User: A methionine in a helix, beside a short glycine turn, marks this site on the Activator of Hsp90 ATPase homologue 1/2-like C-terminal domain-containing protein. The binder is a nanobody, numbered sequentially along its chain.

Target: MPVTNVTHDIDTRTIVINAEFEAPIQRIWQIYADPRQLEKVWGPPSCPATFVDHNFKPGGRANYYMTGPDGERYAGWWEIIAIYEPNSLEFIDGFSDDKLNPVDNMPTSRNVYTFVEKDGRTLATYVSTFETAEALQQVLDMGVIEGASSAINQIDELVRS

Starting nanobody: QVQLVESGGGLVQAGGTLKLSCAASGSSSTFSIMAWYRQAPGKQRELVASIFIDGRTSYADSVKGRFTISKDNAENTLYLRMNSLKPEDTAVYYCKAWETWHAVVASYWGQGTQVTVSS

What kind of evidence do we have?

Reply: Every structure and outcome here is computed, and none is measured. Each candidate is compared with the parent sequence, the best design up to that point.

User: The nanobody's Ala103, in CDR3, rests on target Gly94 and Phe95. What does A103G do?

Reply: Predicted binding is reduced, and no reliable pose emerges. Glycine probably gives up useful packing and loosens the loop.

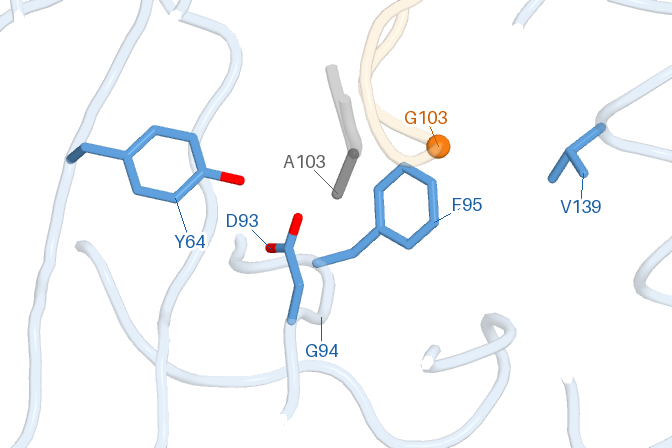
A103G near target Asp93, Gly94 and Phe95, with the old side chain gray, the new one orange and target residues blue. Throughout, dashed lines are the polar contacts of just the one model drawn; the description keeps to bonds found in a majority of the models.

User: In CDR3, Val105 grazes target Tyr74, Phe95 and Met142, while Ala106 sits against target Cys47 and Tyr74. What about V105I/A106G?

Reply: This candidate ranks lower, with its placement uncertain. Losing the alanine's methyl group may matter, but the two changes cannot be separated.

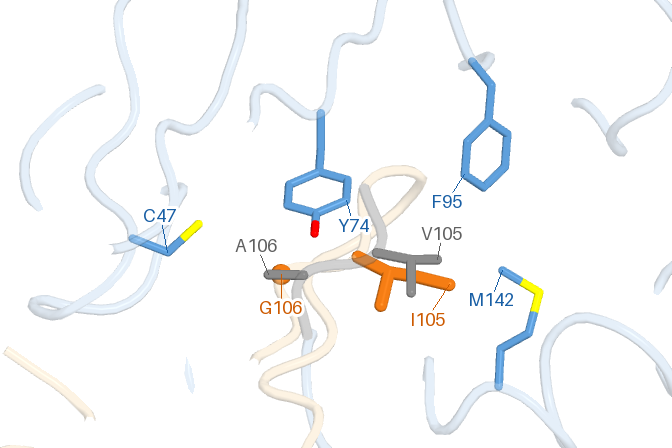
V105I/A106G with target Cys47, Tyr74, Phe95 and Met142.

User: And I53L/V105L? Ile53, in CDR2, lies against target Glu146, and Val105 has only those glancing contacts.

Reply: It outperforms in silico and becomes the parent sequence. Leu53 keeps the Glu146 contact, Leu105 packs against Met142, and the nanobody's Ala103 now also meets target Asp93. Leucine's longer reach at 105 may explain the gain, though neither change is tested alone.

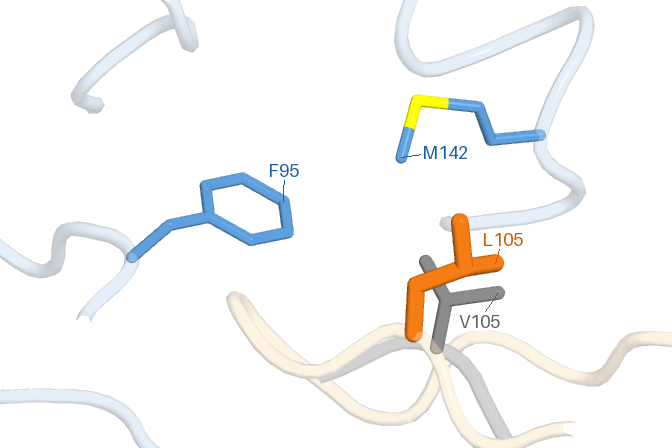
V105L beside target Phe95 and Met142.

User: Arg56, in CDR2, forms a salt bridge with target Asp141. How does R56G fare?

Reply: It is expected to be a weaker binder, and the model cannot place it with confidence. Glycine has no charge to pair with the aspartate, which is the likely cost.

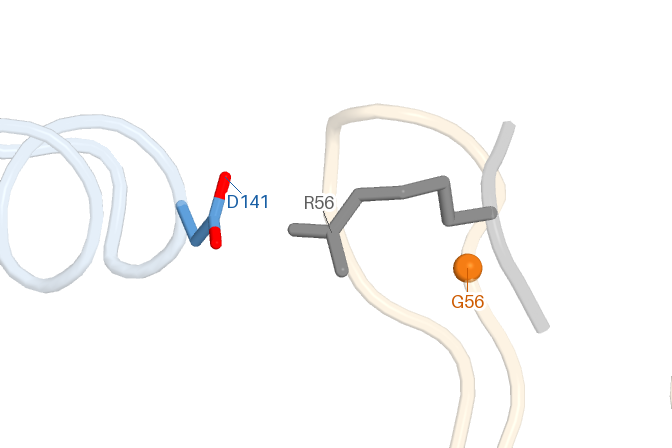
R56G opposite target Asp141.

User: Ile33, in CDR1, brushes target Asp141 and Met142, and Glu99, in CDR3, leans on target Pro44. What happens with I33F/E99F?

Reply: Predicted binding is sharply reduced, with no dependable pose. Either ring might crowd the interface or distort the loops.

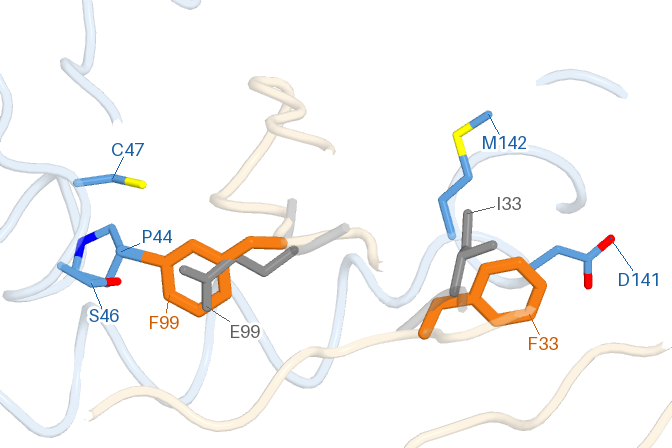
I33F/E99F with target Pro44, Asp141 and Met142.

User: What of S28T/T100S? Ser28, in CDR1, skims target Pro45. Thr100, in CDR3, touches target Met142 and Val144 and hydrogen-bonds to the Met142 backbone.

Reply: Predicted binding is essentially unchanged, so the parent sequence stays. Thr28 settles against Pro45, while Ser100 contacts target Met142, Gly143 and Val144 without the hydrogen bond. Small gains and losses may cancel.

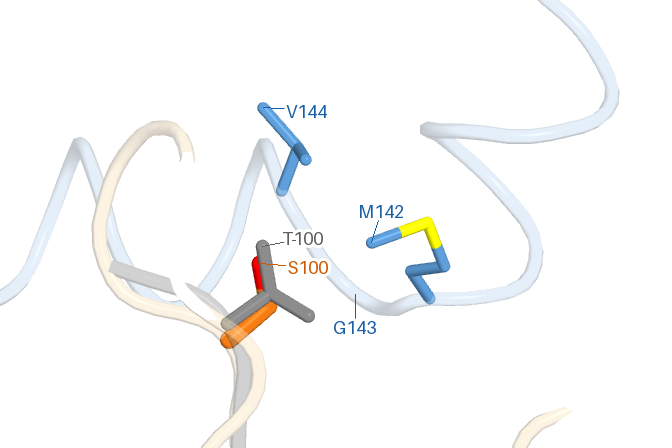
T100S beside target Met142, Gly143 and Val144.

User: His102, in CDR3, lies against target Trp42 and hydrogen-bonds to its backbone. How does H102Y compare?

Reply: It is less likely to bind, by the model, and has no well-defined pose. Tyrosine is longer and lacks histidine's ring nitrogens, so it may be unable to make that bond in the same space.

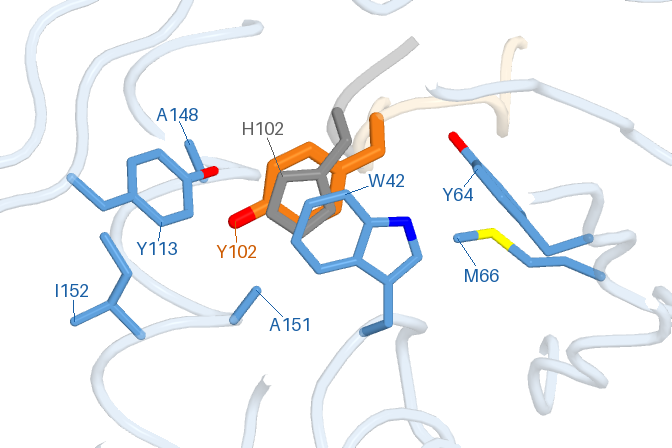
H102Y near target Trp42, Tyr64 and Tyr113.

User: Ser32, in CDR1, touches target Met142 and hydrogen-bonds to its backbone. Val104, in CDR3, nestles among target Tyr64, Met66, Tyr74 and Ala75. What does S32K/V104M give?

Reply: A candidate that ranks far lower and cannot be placed reliably. Both changes put long side chains where compact ones make close contacts, so either could be responsible.

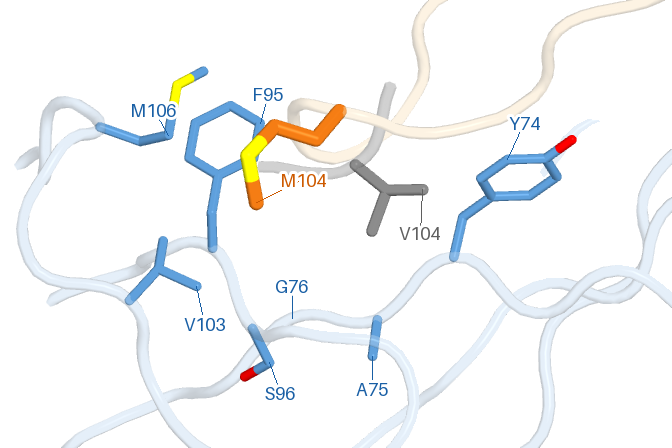
V104M, laid onto the parent sequence's pose, near target Tyr74, Ala75 and Phe95.

User: Take Arg56 again, with its salt bridge to target Asp141. What about R56E?

Reply: It underperforms in silico, and its pose is unresolved. Glutamate would face a like charge. Since glycine also fares worse, the positive charge itself seems valuable.

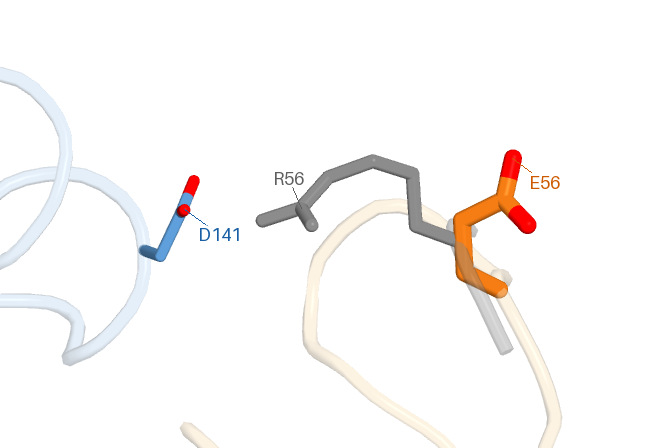
R56E opposite target Asp141.

User: Ala103 now contacts target Asp93, Gly94 and Phe95. What does A103L do?

Reply: Predicted binding is improved, and the change is carried forward. Leu103 keeps those contacts and reaches target Thr108. Elsewhere, target Ser46 loses its hydrogen bond with the nanobody's Tyr108, but gains one with the nanobody's Val2 backbone and a contact with its Gln1. The order of glycine, alanine and leucine suggests room at 103 that nonpolar bulk can fill.

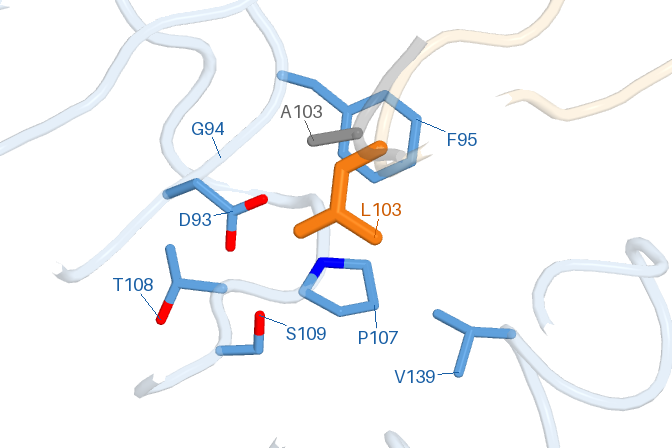
A103L with target Asp93, Gly94, Phe95 and Thr108.

User: Ser29, in CDR1, only just reaches target Glu146 and Ser150, and Phe52, in CDR2, currently has no stable target contact. How about S29H/F52L?

Reply: The pair is expected to make a stronger binder and joins the parent sequence. His29 packs against Glu146 and hydrogen-bonds to Ser150, while Leu52 makes no lasting contact. The longer, polar histidine is a plausible cause, but an indirect effect of Leu52 is also possible.

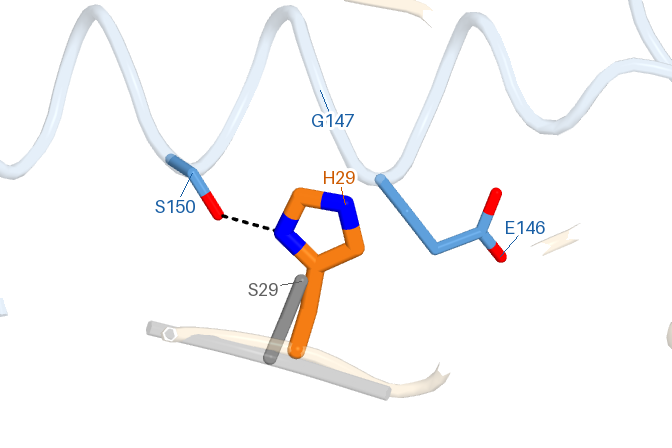
S29H beside target Glu146, Gly147 and Ser150.

User: Ser28 now grazes target Ser150, and Leu105 rests on target Met142. What follows from S28G/L105M?

Reply: This candidate ranks higher, so both changes stay. Gly28 brushes target Pro45, and Met105 keeps the Met142 contact. The nanobody's His29 leaves target Glu146 and Ser150 for target Pro44, Pro45 and a hydrogen bond to the Ser46 backbone, while its Ser32 stops packing on Met142. Glycine may let CDR1 rearrange, though methionine's flexibility could also contribute.

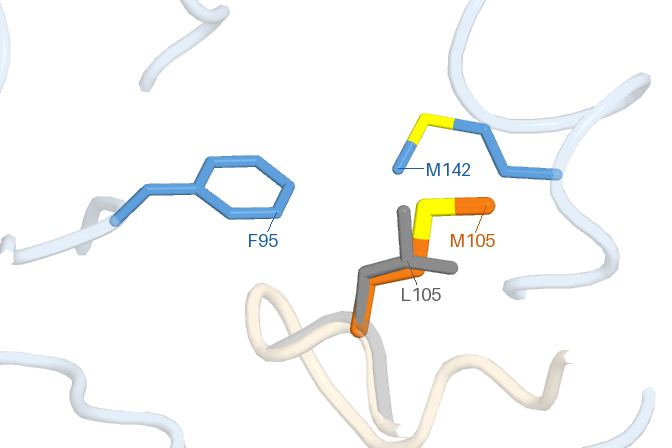
L105M beside target Phe95 and Met142.

User: Ala106 lies against target Tyr74. What is the effect of A106K?

Reply: It is expected to be a much weaker binder, with no trustworthy pose. A long, charged side chain probably suits these largely nonpolar surroundings poorly.

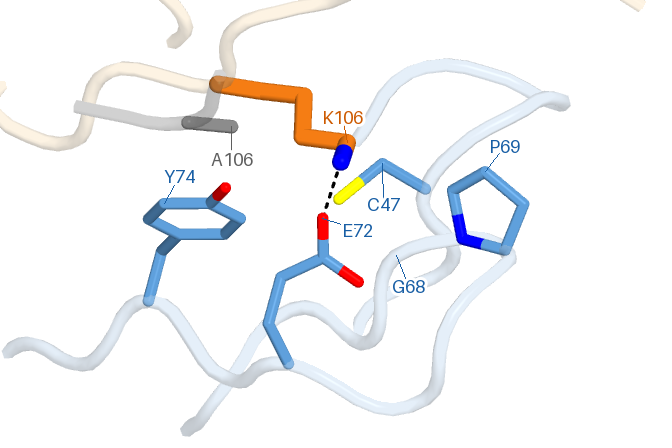
A106K near target Cys47, Pro69, Glu72 and Tyr74.

User: Ser32 still hydrogen-bonds to the backbone of target Met142. What about S32F?

Reply: It underperforms by a wide margin in silico. Phe32 packs on Met142 but cannot make the serine's hydrogen bond. The nanobody's Trp101 gains target Trp42 and Pro45, and its His102 gains target Ala151. However, its His29 loses target Pro45 and the Ser46 backbone bond, and its Leu103 loses target Gly94. The ring seems to shift the whole fit. Together with the lysine-containing candidate, this points to a need for a small hydrogen-bond donor.

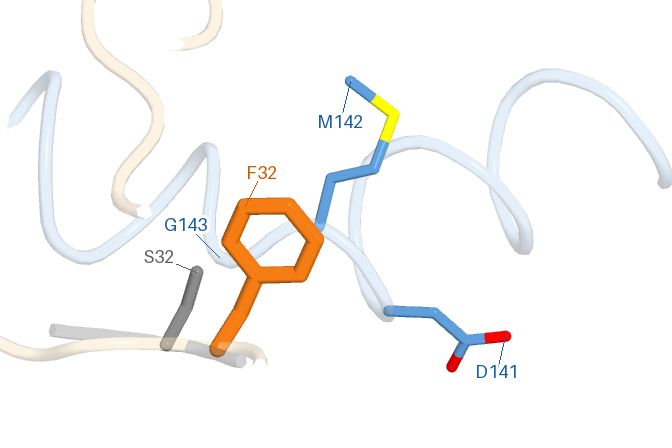
S32F beside target Asp141, Met142 and Gly143.

User: At Ala106 again, against target Tyr74, how does A106I fare?

Reply: It is more likely to bind, by the model, and is adopted. Ile106 contacts target Pro44 and Met66 as well as Tyr74. The nanobody's Trp101 gains target Pro45 and its Tyr108 gains target Cys47, although its Ser107 loses a backbone hydrogen bond to Tyr74. Isoleucine probably fills a hydrophobic hollow that glycine would leave empty and lysine would suit badly.

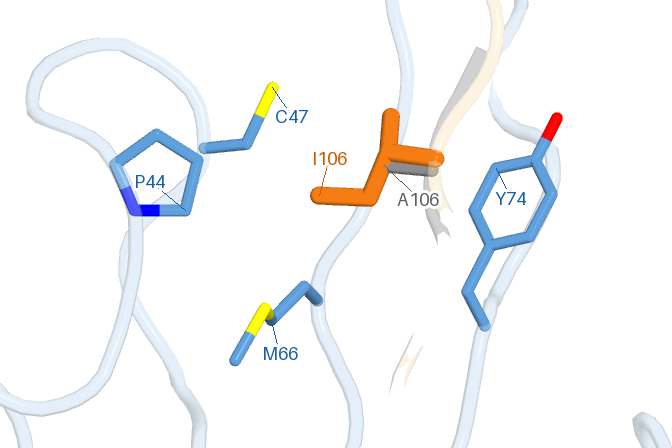
A106I with target Pro44, Cys47, Met66 and Tyr74.

User: Which design is best overall, and what does this target want from a binder?

Reply: The best carries S28G/S29H/F52L/I53L/A103L/L105M/A106I. It ranks far higher than the start, and its interface is predicted with confidence.

Final nanobody: QVQLVESGGGLVQAGGTLKLSCAASGSGHTFSIMAWYRQAPGKQRELVASILLDGRTSYADSVKGRFTISKDNAENTLYLRMNSLKPEDTAVYYCKAWETWHLVMISYWGQGTQVTVSS

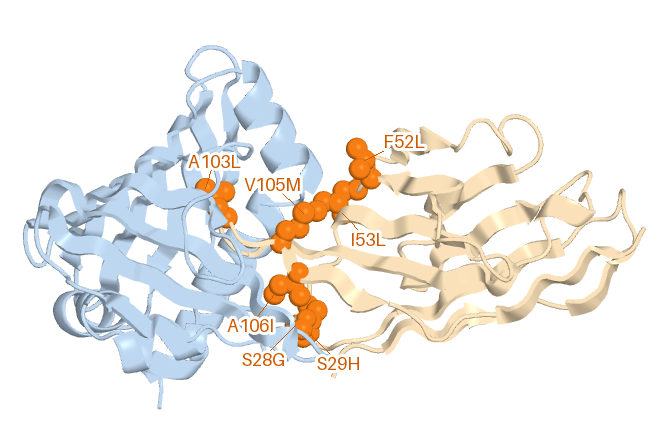
The final complex, with the target pale blue, the nanobody pale orange and side chains that differ from the start as orange spheres.

The predictions favor a largely hydrophobic CDR3. On the nanobody, that means leucine at 103 against target Phe95 and Thr108, and isoleucine at 106 against target Pro44, Met66 and Tyr74. Valine at 104 among the target's tyrosines and methionine at 105 on target Met142 also fit, though neither is tested alone. The nanobody's Trp101, never varied, spans the target's Pro44 loop and the helix bearing Ser150.

They also favor keeping the nanobody's polar anchors: Ser32 for the target's Met142 backbone, His102 for its Trp42 backbone, and Arg56 for its Asp141. Histidine at nanobody position 29, reaching target Ser46, looks useful, but that evidence comes from paired changes.

On the nanobody, the predictions argue against bulk at 32, loss of positive charge at 56, tyrosine at 102, glycine at 103, lysine at 106, and phenylalanines together at 33 and 99.